Target, the quinol monooxygenase YgiN from Fodinibius: MKNSDLVIMTTAEAKPGKQKTVQQALRDVAKAARSQSGCIEYNVFRSAENPAVTVNFERWGSKEERDTFLASEDVKKFASAVSDGFVESPQPVSYEILEEA

Starting design, a 93-residue minibinder: SLIELVEKILGNYDAIKEKFPGIKSEEVAQAISANFKVYLDLDKKSVSKWTDKELKDLVDDVVWQLEERNVPYDEEAVAEVVQYVYDKLVENE

In silico complex, binder last:
């Protein structure tokens, strides 16, 4: 992993009864992201202890490439599919590696 | 606490299997337990005020979790256990 890579992690929590709706959409948008130029990794993990909680791990070659994906029709489709199904709006957070790979 | 009661009931797989033979594995019981805890954590109202819709939503979330893990289940049995645990929580609120 290069220090120049953009690393984003986003925690999301599904509302009661909405796990299928939001988690299917999260898998679909992750699949779309992996097809984009500059997407190095995009993984969705579900908490073993709280099945409503997921974490997205994203690694991109540049902010510009991620910004292009975020403006895409695939992300608009994701936003429509999840509607208001999250407990609160997920907040992406940037990270830096503590140790070079 | 109500969370501790959920853990006590659904953590005893031998008792659950004996009473509800449609629950075919410990994984099913644990999926029910995990989703009850989610609802108790997020829902601020008394358990006795939960509606039939909320119980159905809980069953749907359990089913989704089991399907994603490819865990065999009987949805009617899941719903029976959900109702049983709900009734116990109401009794102890």
């Amino acid at each position: 992993m290069k220090n120049s890579d953009l690393v984003i992690m986003t925690t999301a929590e599904a509302k009661p009864g909405k796990q299928k709706t939001v988690q299917q959409a999260l898998r679909d948008v992750a699949k779309a992201a992996r097809s984009q130029s500059g997407c190095i990794e995009y993984n969705v993990f579900r908490s073993a202890e709280n099945p409503a909680v997921t974490v997205n791990f994203e690694r991109w070659g540049s902010k510009e490439e991620r910004d292009t994906f975020l403006a895409s029709e695939d992300v608009k489709k994701f936003a429509s599919a999840v509607s208001d199904g999250f407990v609160e709006s997920p907040q992406p957070v940037s990270y830096e590696i503590l140790e070079e790979a | 606490s109500l969370i501790e009661l959920v853990e006590k009931i659904l953590g005893n797989y031998d008792a659950i299997k004996e009473k509800f033979p449609g629950i075919k594995s410990e994984e099913v019981a644990q999926a029910i337990s995990a989703n009850f805890k989610v609802y108790l954590d997020l829902d601020k109202k008394s358990v006795s005020k939960w509606t039939d819709k909320e119980l159905k939503d809980l069953v749907d979330d359990v089913v989704w979790q089991l399907e994603e893990r490819n865990v065999p289940y009987d949805e009617e049995a899941v719903a029976e256990v959900v109702q049983y645990v709900y009734d116990k929580l109401v009794e102890n609120e």

The site on YgiN centres on the Lys15–Lys18 loop and the following helix, which presents Gln19, Lys20, Gln23, Gln24 and Arg27. It extends to Arg46 on a strand, the Glu49–Ala52 loop and Val87. The binder meets this surface with its third and fourth helices.

All structures and binding outcomes described here are computed, not measured. Each candidate carries one mutation in the binder and is compared with the parent sequence, meaning the best design up to that point.

## Candidate 1: Asp57→Leu

Binder Asp57, in helix 4, rests against target Gly17. With leucine in its place, computed binding goes down sharply, and the mutation is dropped. No reliable bound arrangement is predicted. A hydrophobic side chain may be a poor neighbour for the polar backbone of this loop.

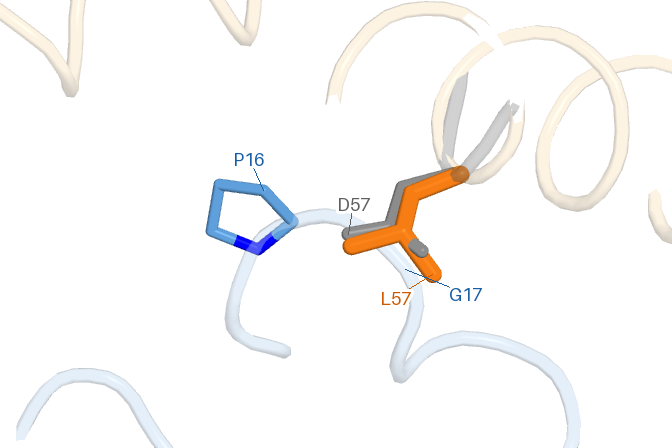
Asp57→Leu overlaid on the parent pose near target Pro16 and Gly17, with the old side chain gray, the new one orange and target residues blue. The close-ups each come from a single predicted structure, whose polar contacts are dashed; only those that persist from model to model count as bonds in the text.

## Candidate 2: Asp61→Tyr

One turn along helix 4, Asp61 lies against target Gly17 and Gln19 and hydrogen-bonds to their backbone. The tyrosine candidate scores far below the parent sequence and is set aside. Its placement on the target is uncertain; the ring is probably too large for a space that suits a short carboxylate.

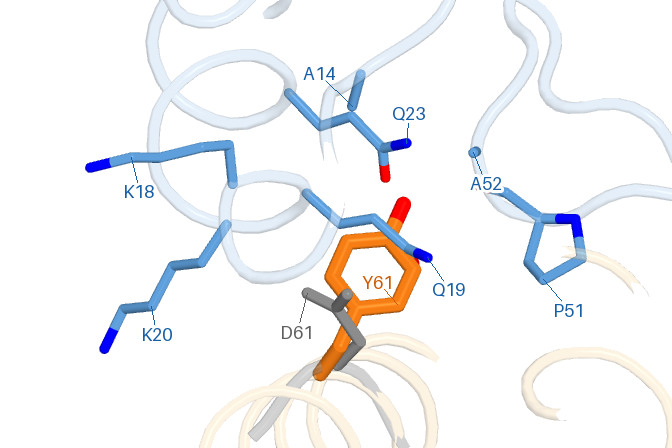
Asp61→Tyr overlaid on the parent pose, with target residues including Lys18, Gln19, Lys20 and Pro51.

## Candidate 3: Asp61→Gln

Glutamine puts a longer, neutral amide where Asp61 bonds to the target backbone. Predicted binding is much weaker, so aspartate stays. The complex cannot be modelled with confidence, which suggests that polarity alone is insufficient and that length, charge or both matter.

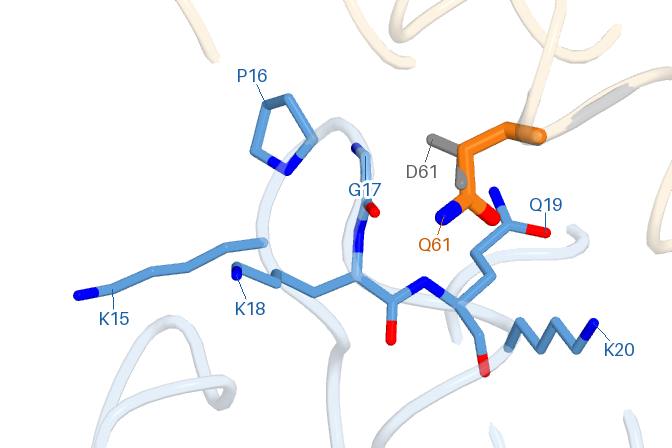
Asp61→Gln superimposed on the parent pose beside target Lys15 through Lys20.

## Candidate 4: Asn35→Leu

In binder helix 3, Asn35 hydrogen-bonds to target Gln19. Leucine is expected to reduce affinity greatly and is not kept. The prediction gives no dependable set of new contacts. Leucine is similar in size but its side chain cannot hydrogen-bond, so loss of the bond to Gln19 is a likely cause.

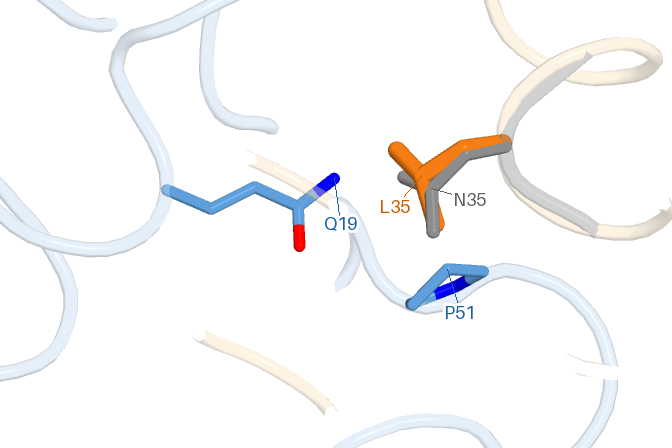
Asn35→Leu overlaid on the parent pose near target Gln19 and Pro51.

## Candidate 5: Leu42→Arg

Leu42, also in helix 3, touches target Glu13, Pro16 and Val87. Arginine leaves computed binding essentially unchanged, and the parent sequence stands. The new side chain forms a salt bridge with Glu13 and still meets Val87, but loses Pro16. The gain and the loss may roughly cancel.

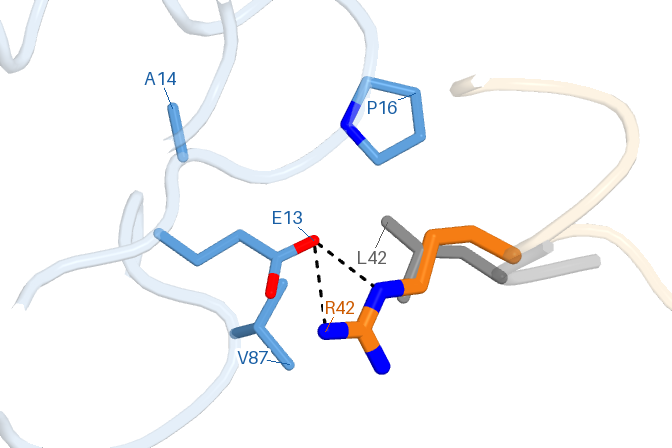
Leu42→Arg with target Glu13, Ala14, Pro16 and Val87.

## Candidate 6: Glu68→Lys

Binder Glu68, in helix 4, forms a salt bridge with target Arg27 and lies against target Arg46. The predicted effect of lysine here is negative, and glutamate is retained. Lys68 places a positive charge close to Arg27, probably turning an attraction into a repulsion.

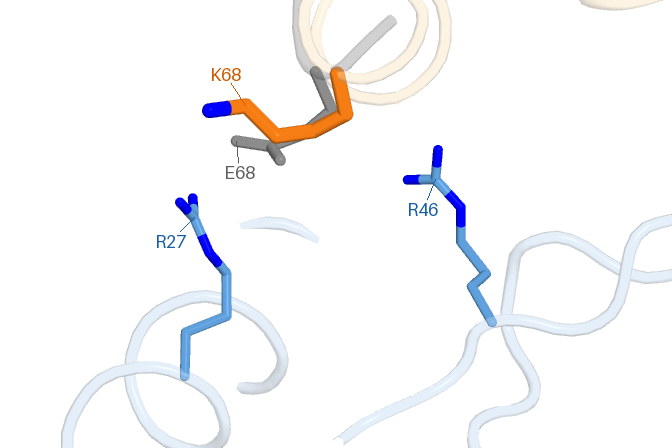
Glu68→Lys with target Arg27 and Arg46.

## Candidate 7: Trp64→Tyr

From helix 4, Trp64 spreads across target Gln19, Lys20, Gln23 and Gln24 and hydrogen-bonds to Gln23. Computed binding goes down steeply with tyrosine, which is discarded. No well-defined complex emerges. A single ring presumably cannot reproduce the indole's coverage of the target helix or its hydrogen-bond geometry.

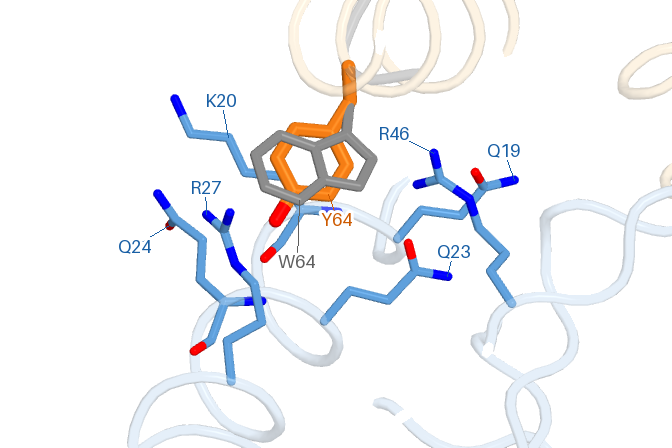
Trp64→Tyr superimposed on the parent pose, with target residues including Gln19, Lys20, Gln23 and Gln24.

## Candidate 8: Leu42→Tyr

Tyrosine replaces the binder leucine that contacts target Glu13, Pro16 and Val87. Predicted binding is stronger, and this candidate becomes the parent sequence. Tyr42 lies against Pro16 and Val87 and no longer touches Glu13. Aromatic faces often pair well with proline rings, which may account for the gain.

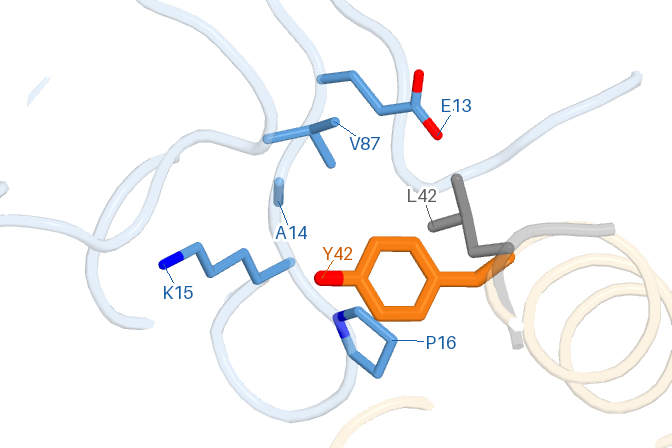
Leu42→Tyr with target Glu13 through Pro16 and Val87.

## Candidate 9: Val38→Asn

Val38, in helix 3, makes nonpolar contact with target Pro51 and Ala52. The asparagine candidate scores below the parent sequence and is not carried forward. Asn38 loses Pro51 and only grazes target Glu13, Asn50 and Ala52. Binder Arg69 also ceases to sit near the like-charged target Arg46, but any relief seems too small to offset the lost packing.

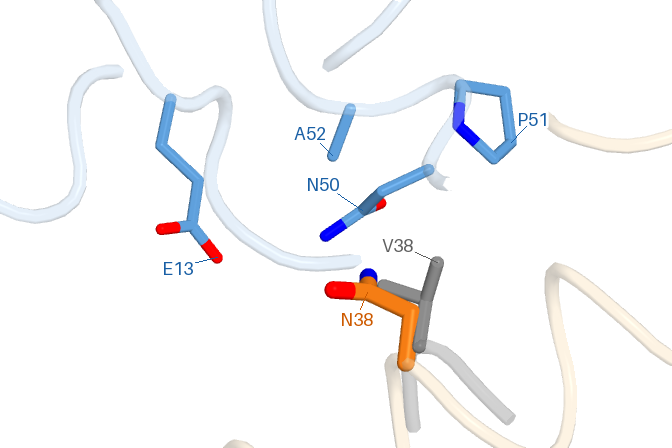
Val38→Asn with target Glu13, Asn50, Pro51 and Ala52.

## Candidate 10: Asp61→Ile

Isoleucine brings a branched hydrocarbon to the position where Asp61 bonds to the backbone of target Gly17 and Gln19. The predicted effect is strongly negative, and the mutation is dropped. The binder has no clear placement, possibly because isoleucine would cover polar backbone groups without giving them a partner.

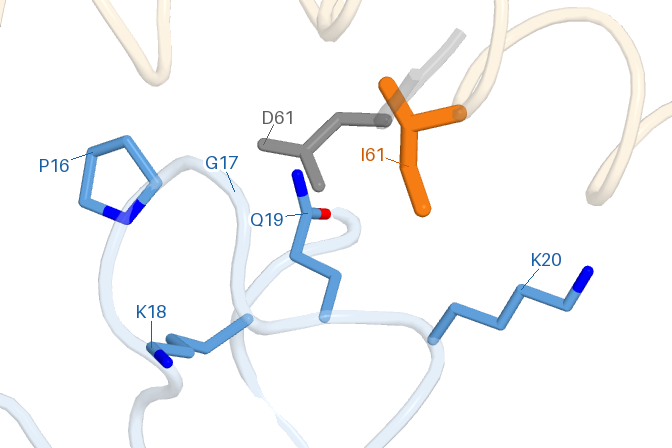
Asp61→Ile beside target Pro16 through Lys20.

## Candidate 11: Asp61→Leu

Leucine branches at the same carbon as Asp61, the binder residue seated on target Gly17 and Gln19. It is expected to reduce affinity substantially, so the parent sequence is unchanged. The modelled complex is too uncertain to interpret, but the result suggests that approximate shape cannot substitute for the carboxylate.

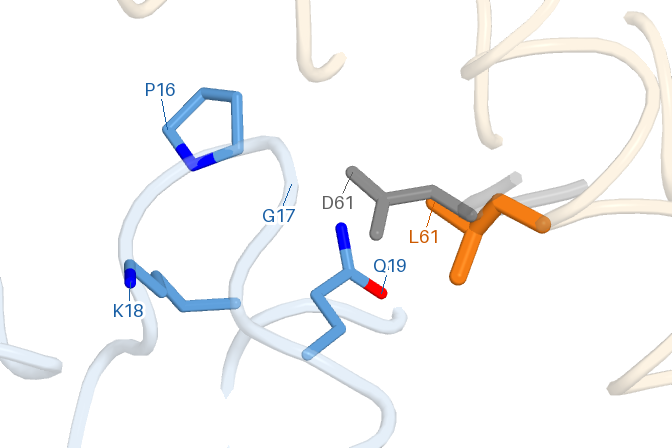
Asp61→Leu beside target Pro16 through Gln19.

## Candidate 12: Gln65→Asn

Gln65, in helix 4, touches target Pro51, and asparagine shortens it by one methylene. Computed binding goes up, and the mutation joins Tyr42 in the parent sequence. Asn65 keeps the Pro51 contact and adds a hydrogen bond to target Gln19. The shorter side chain appears to hold its amide at a better distance for that bond.

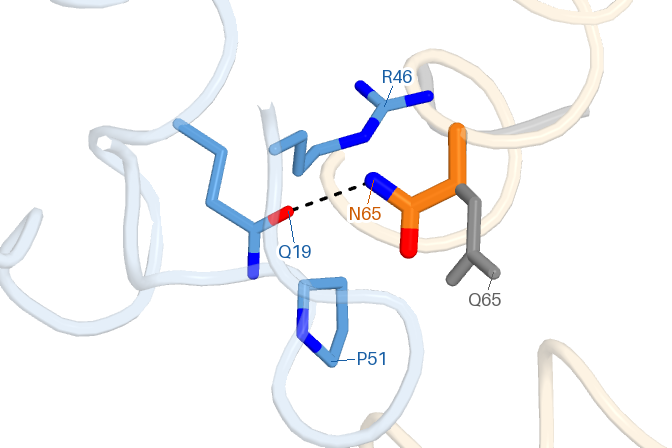
Gln65→Asn with target Gln19, Arg46 and Pro51.

## Candidate 13: Tyr42→Phe

This mutation removes the hydroxyl from binder Tyr42, which rests on target Pro16 and Val87. The candidate scores about level with the parent sequence, and tyrosine stays. Phe42 touches the same residues, implying that the ring supplies the useful contact and the hydroxyl adds little.

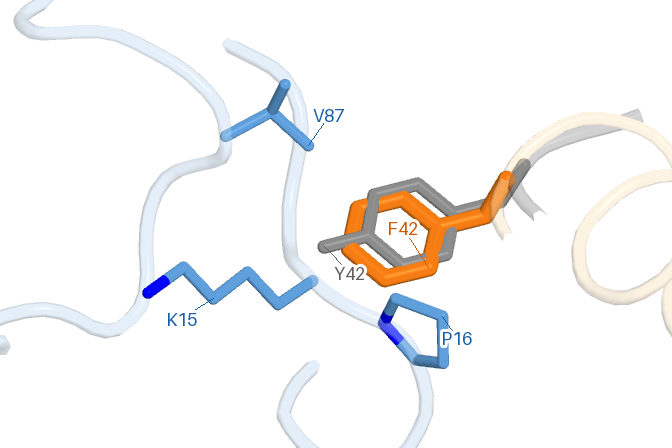
Tyr42→Phe with target Lys15, Pro16 and Val87.

## Candidate 14: Trp64→Leu

Leucine replaces the binder indole that covers target Gln19, Lys20, Gln23 and Gln24. Predicted binding is far weaker, and tryptophan is retained. As with tyrosine here, no trustworthy bound structure results. Hydrophobicity alone seems inadequate without the broad surface of tryptophan and its bond to Gln23.

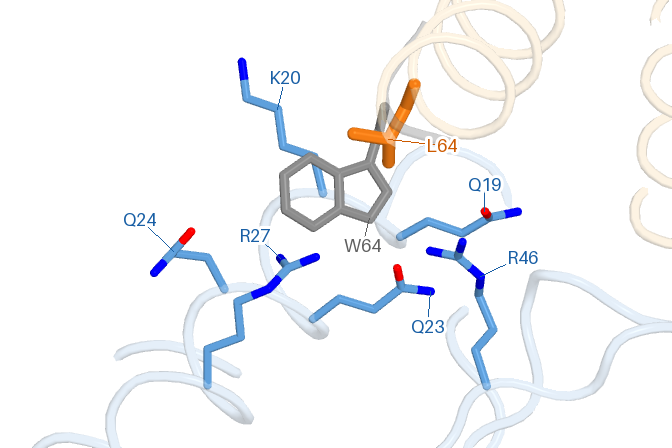
Trp64→Leu with target residues including Gln19, Lys20, Gln23 and Gln24.

## Candidate 15: Tyr42→Ile

The binder ring lying on target Pro16 and Val87 is exchanged for isoleucine. Computed binding goes down markedly, and Tyr42 remains. The new contacts cannot be assigned reliably. Loss of aromaticity is unlikely to be the whole reason, since leucine and arginine are both accommodated; branching at the β-carbon may fit poorly at this point in helix 3.

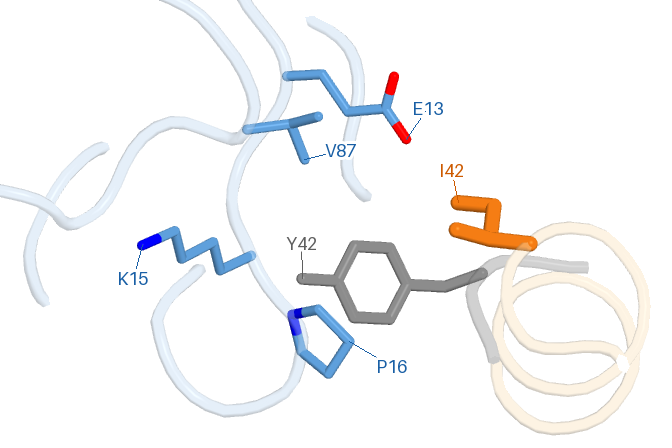
Tyr42→Ile overlaid on the parent pose near target Glu13, Lys15, Pro16 and Val87.

## Candidate 16: Asp61→Thr

Threonine offers a hydroxyl in place of the binder carboxylate that bonds to target Gly17 and Gln19. This candidate scores far below the parent sequence and is set aside. Thr61 touches Gln19 but makes no hydrogen bond to the target backbone. Binder Asp57 also loses Gly17, while Trp64 loses its bond to target Gln23 and its contact with Gln24. Asp61 therefore seems to help seat its neighbours in helix 4.

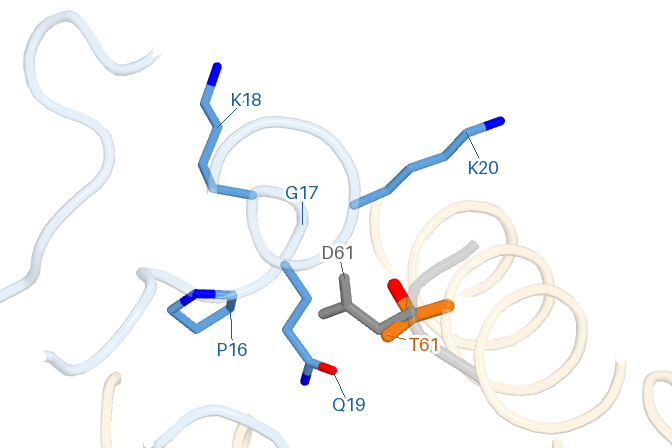
Asp61→Thr beside target Pro16 through Lys20.

## Candidate 17: Asp61→Val

Valine, compact and nonpolar, takes the place of Asp61 against the backbone of target Gly17 and Gln19. The predicted effect is large and negative, so aspartate stays. No convincing binding mode is found. Like every other replacement at this position, valine lacks the short, charged hydrogen-bond acceptor that the loop appears to need.

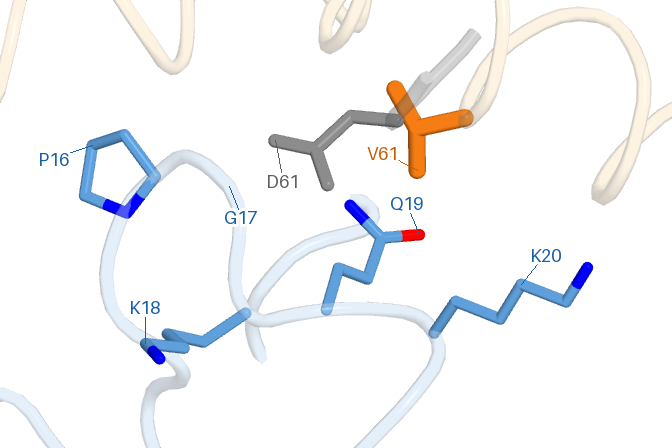
Asp61→Val beside target Pro16 through Lys20.

## Candidate 18: Asp43→Phe

Asp43 lies in the binder loop after helix 3 and has no consistent contact with the target. Phenylalanine is expected to enhance affinity and enters the parent sequence alongside Tyr42 and Asn65. Phe43 reaches target Pro16, which binder Tyr39 and Tyr42 already touch. The added ring probably buries more of the proline's nonpolar surface.

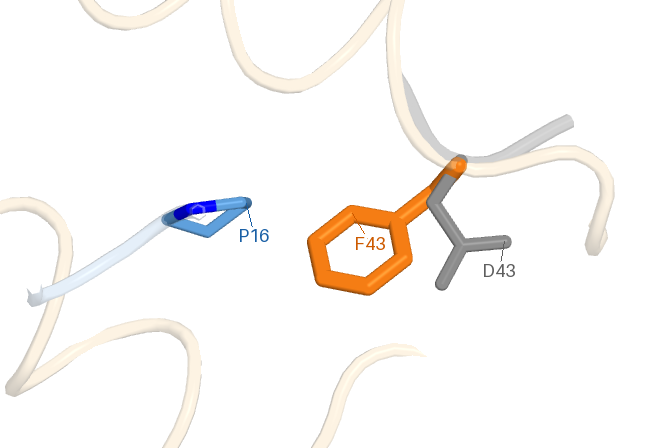
Asp43→Phe with target Pro16.

## Candidate 19: Glu68→Leu

Leucine removes the charge from binder Glu68, the salt-bridge partner of target Arg27. The predicted effect is about neutral, and glutamate is kept. Leu68 lies against target Arg27 and Arg46, and this packing may compensate for the lost ion pair. Together with the lysine result, this suggests that avoiding a positive charge matters more here than supplying a negative one.

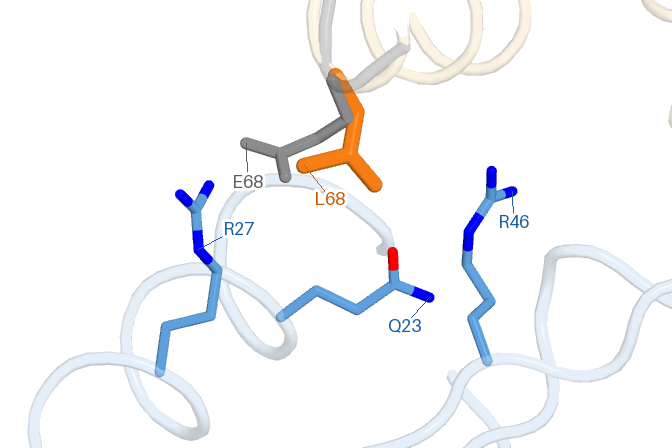
Glu68→Leu with target Gln23, Arg27 and Arg46.

## Final sequence and interface preferences

The best design overall is candidate 18, which carries Leu42→Tyr, Asp43→Phe and Gln65→Asn. Its predicted binding is much stronger than that of the starting design, and its interface is modelled with confidence.

Final sequence: SLIELVEKILGNYDAIKEKFPGIKSEEVAQAISANFKVYLDYFKKSVSKWTDKELKDLVDDVVWNLEERNVPYDEEAVAEVVQYVYDKLVENE

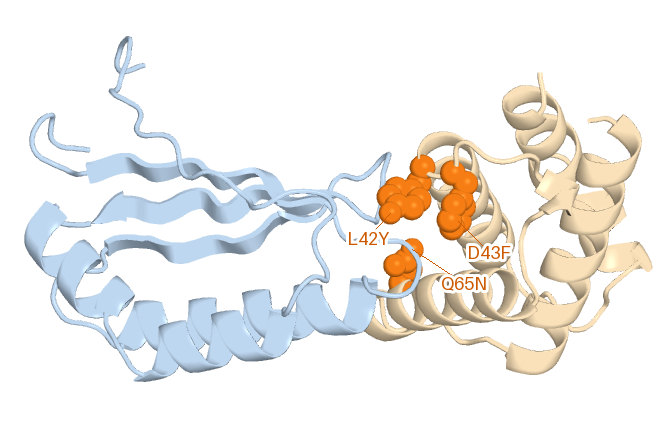
The whole final complex, with the target pale blue, the binder pale orange and the changed side chains Tyr42, Phe43 and Asn65 as orange spheres.

The predictions favor a binder that meets the target's Gly17–Gln19 segment with short polar side chains. Binder Asp61 bonds to the backbone there, Asn35 and Asn65 bond to Gln19, and Asp57 rests on Gly17. Next to them, position 64 favors tryptophan, whose broad ring spans the target helix. Computed binding falls steeply with every tested replacement of Asp61 or Trp64, and with leucine at position 35 or 57.

Around the target's prolines, the predictions favor nonpolar packing. Target Pro16 is best served by aromatic rings: tyrosine or phenylalanine at binder position 42 and phenylalanine at 43, beside Tyr39, which is not varied here. Target Pro51 and Ala52 suit valine at binder position 38. Position 68, facing target Arg27 and Arg46, accepts either glutamate or leucine. The modelled results argue against isoleucine at 42, a polar amide at 38 and a positive charge at 68.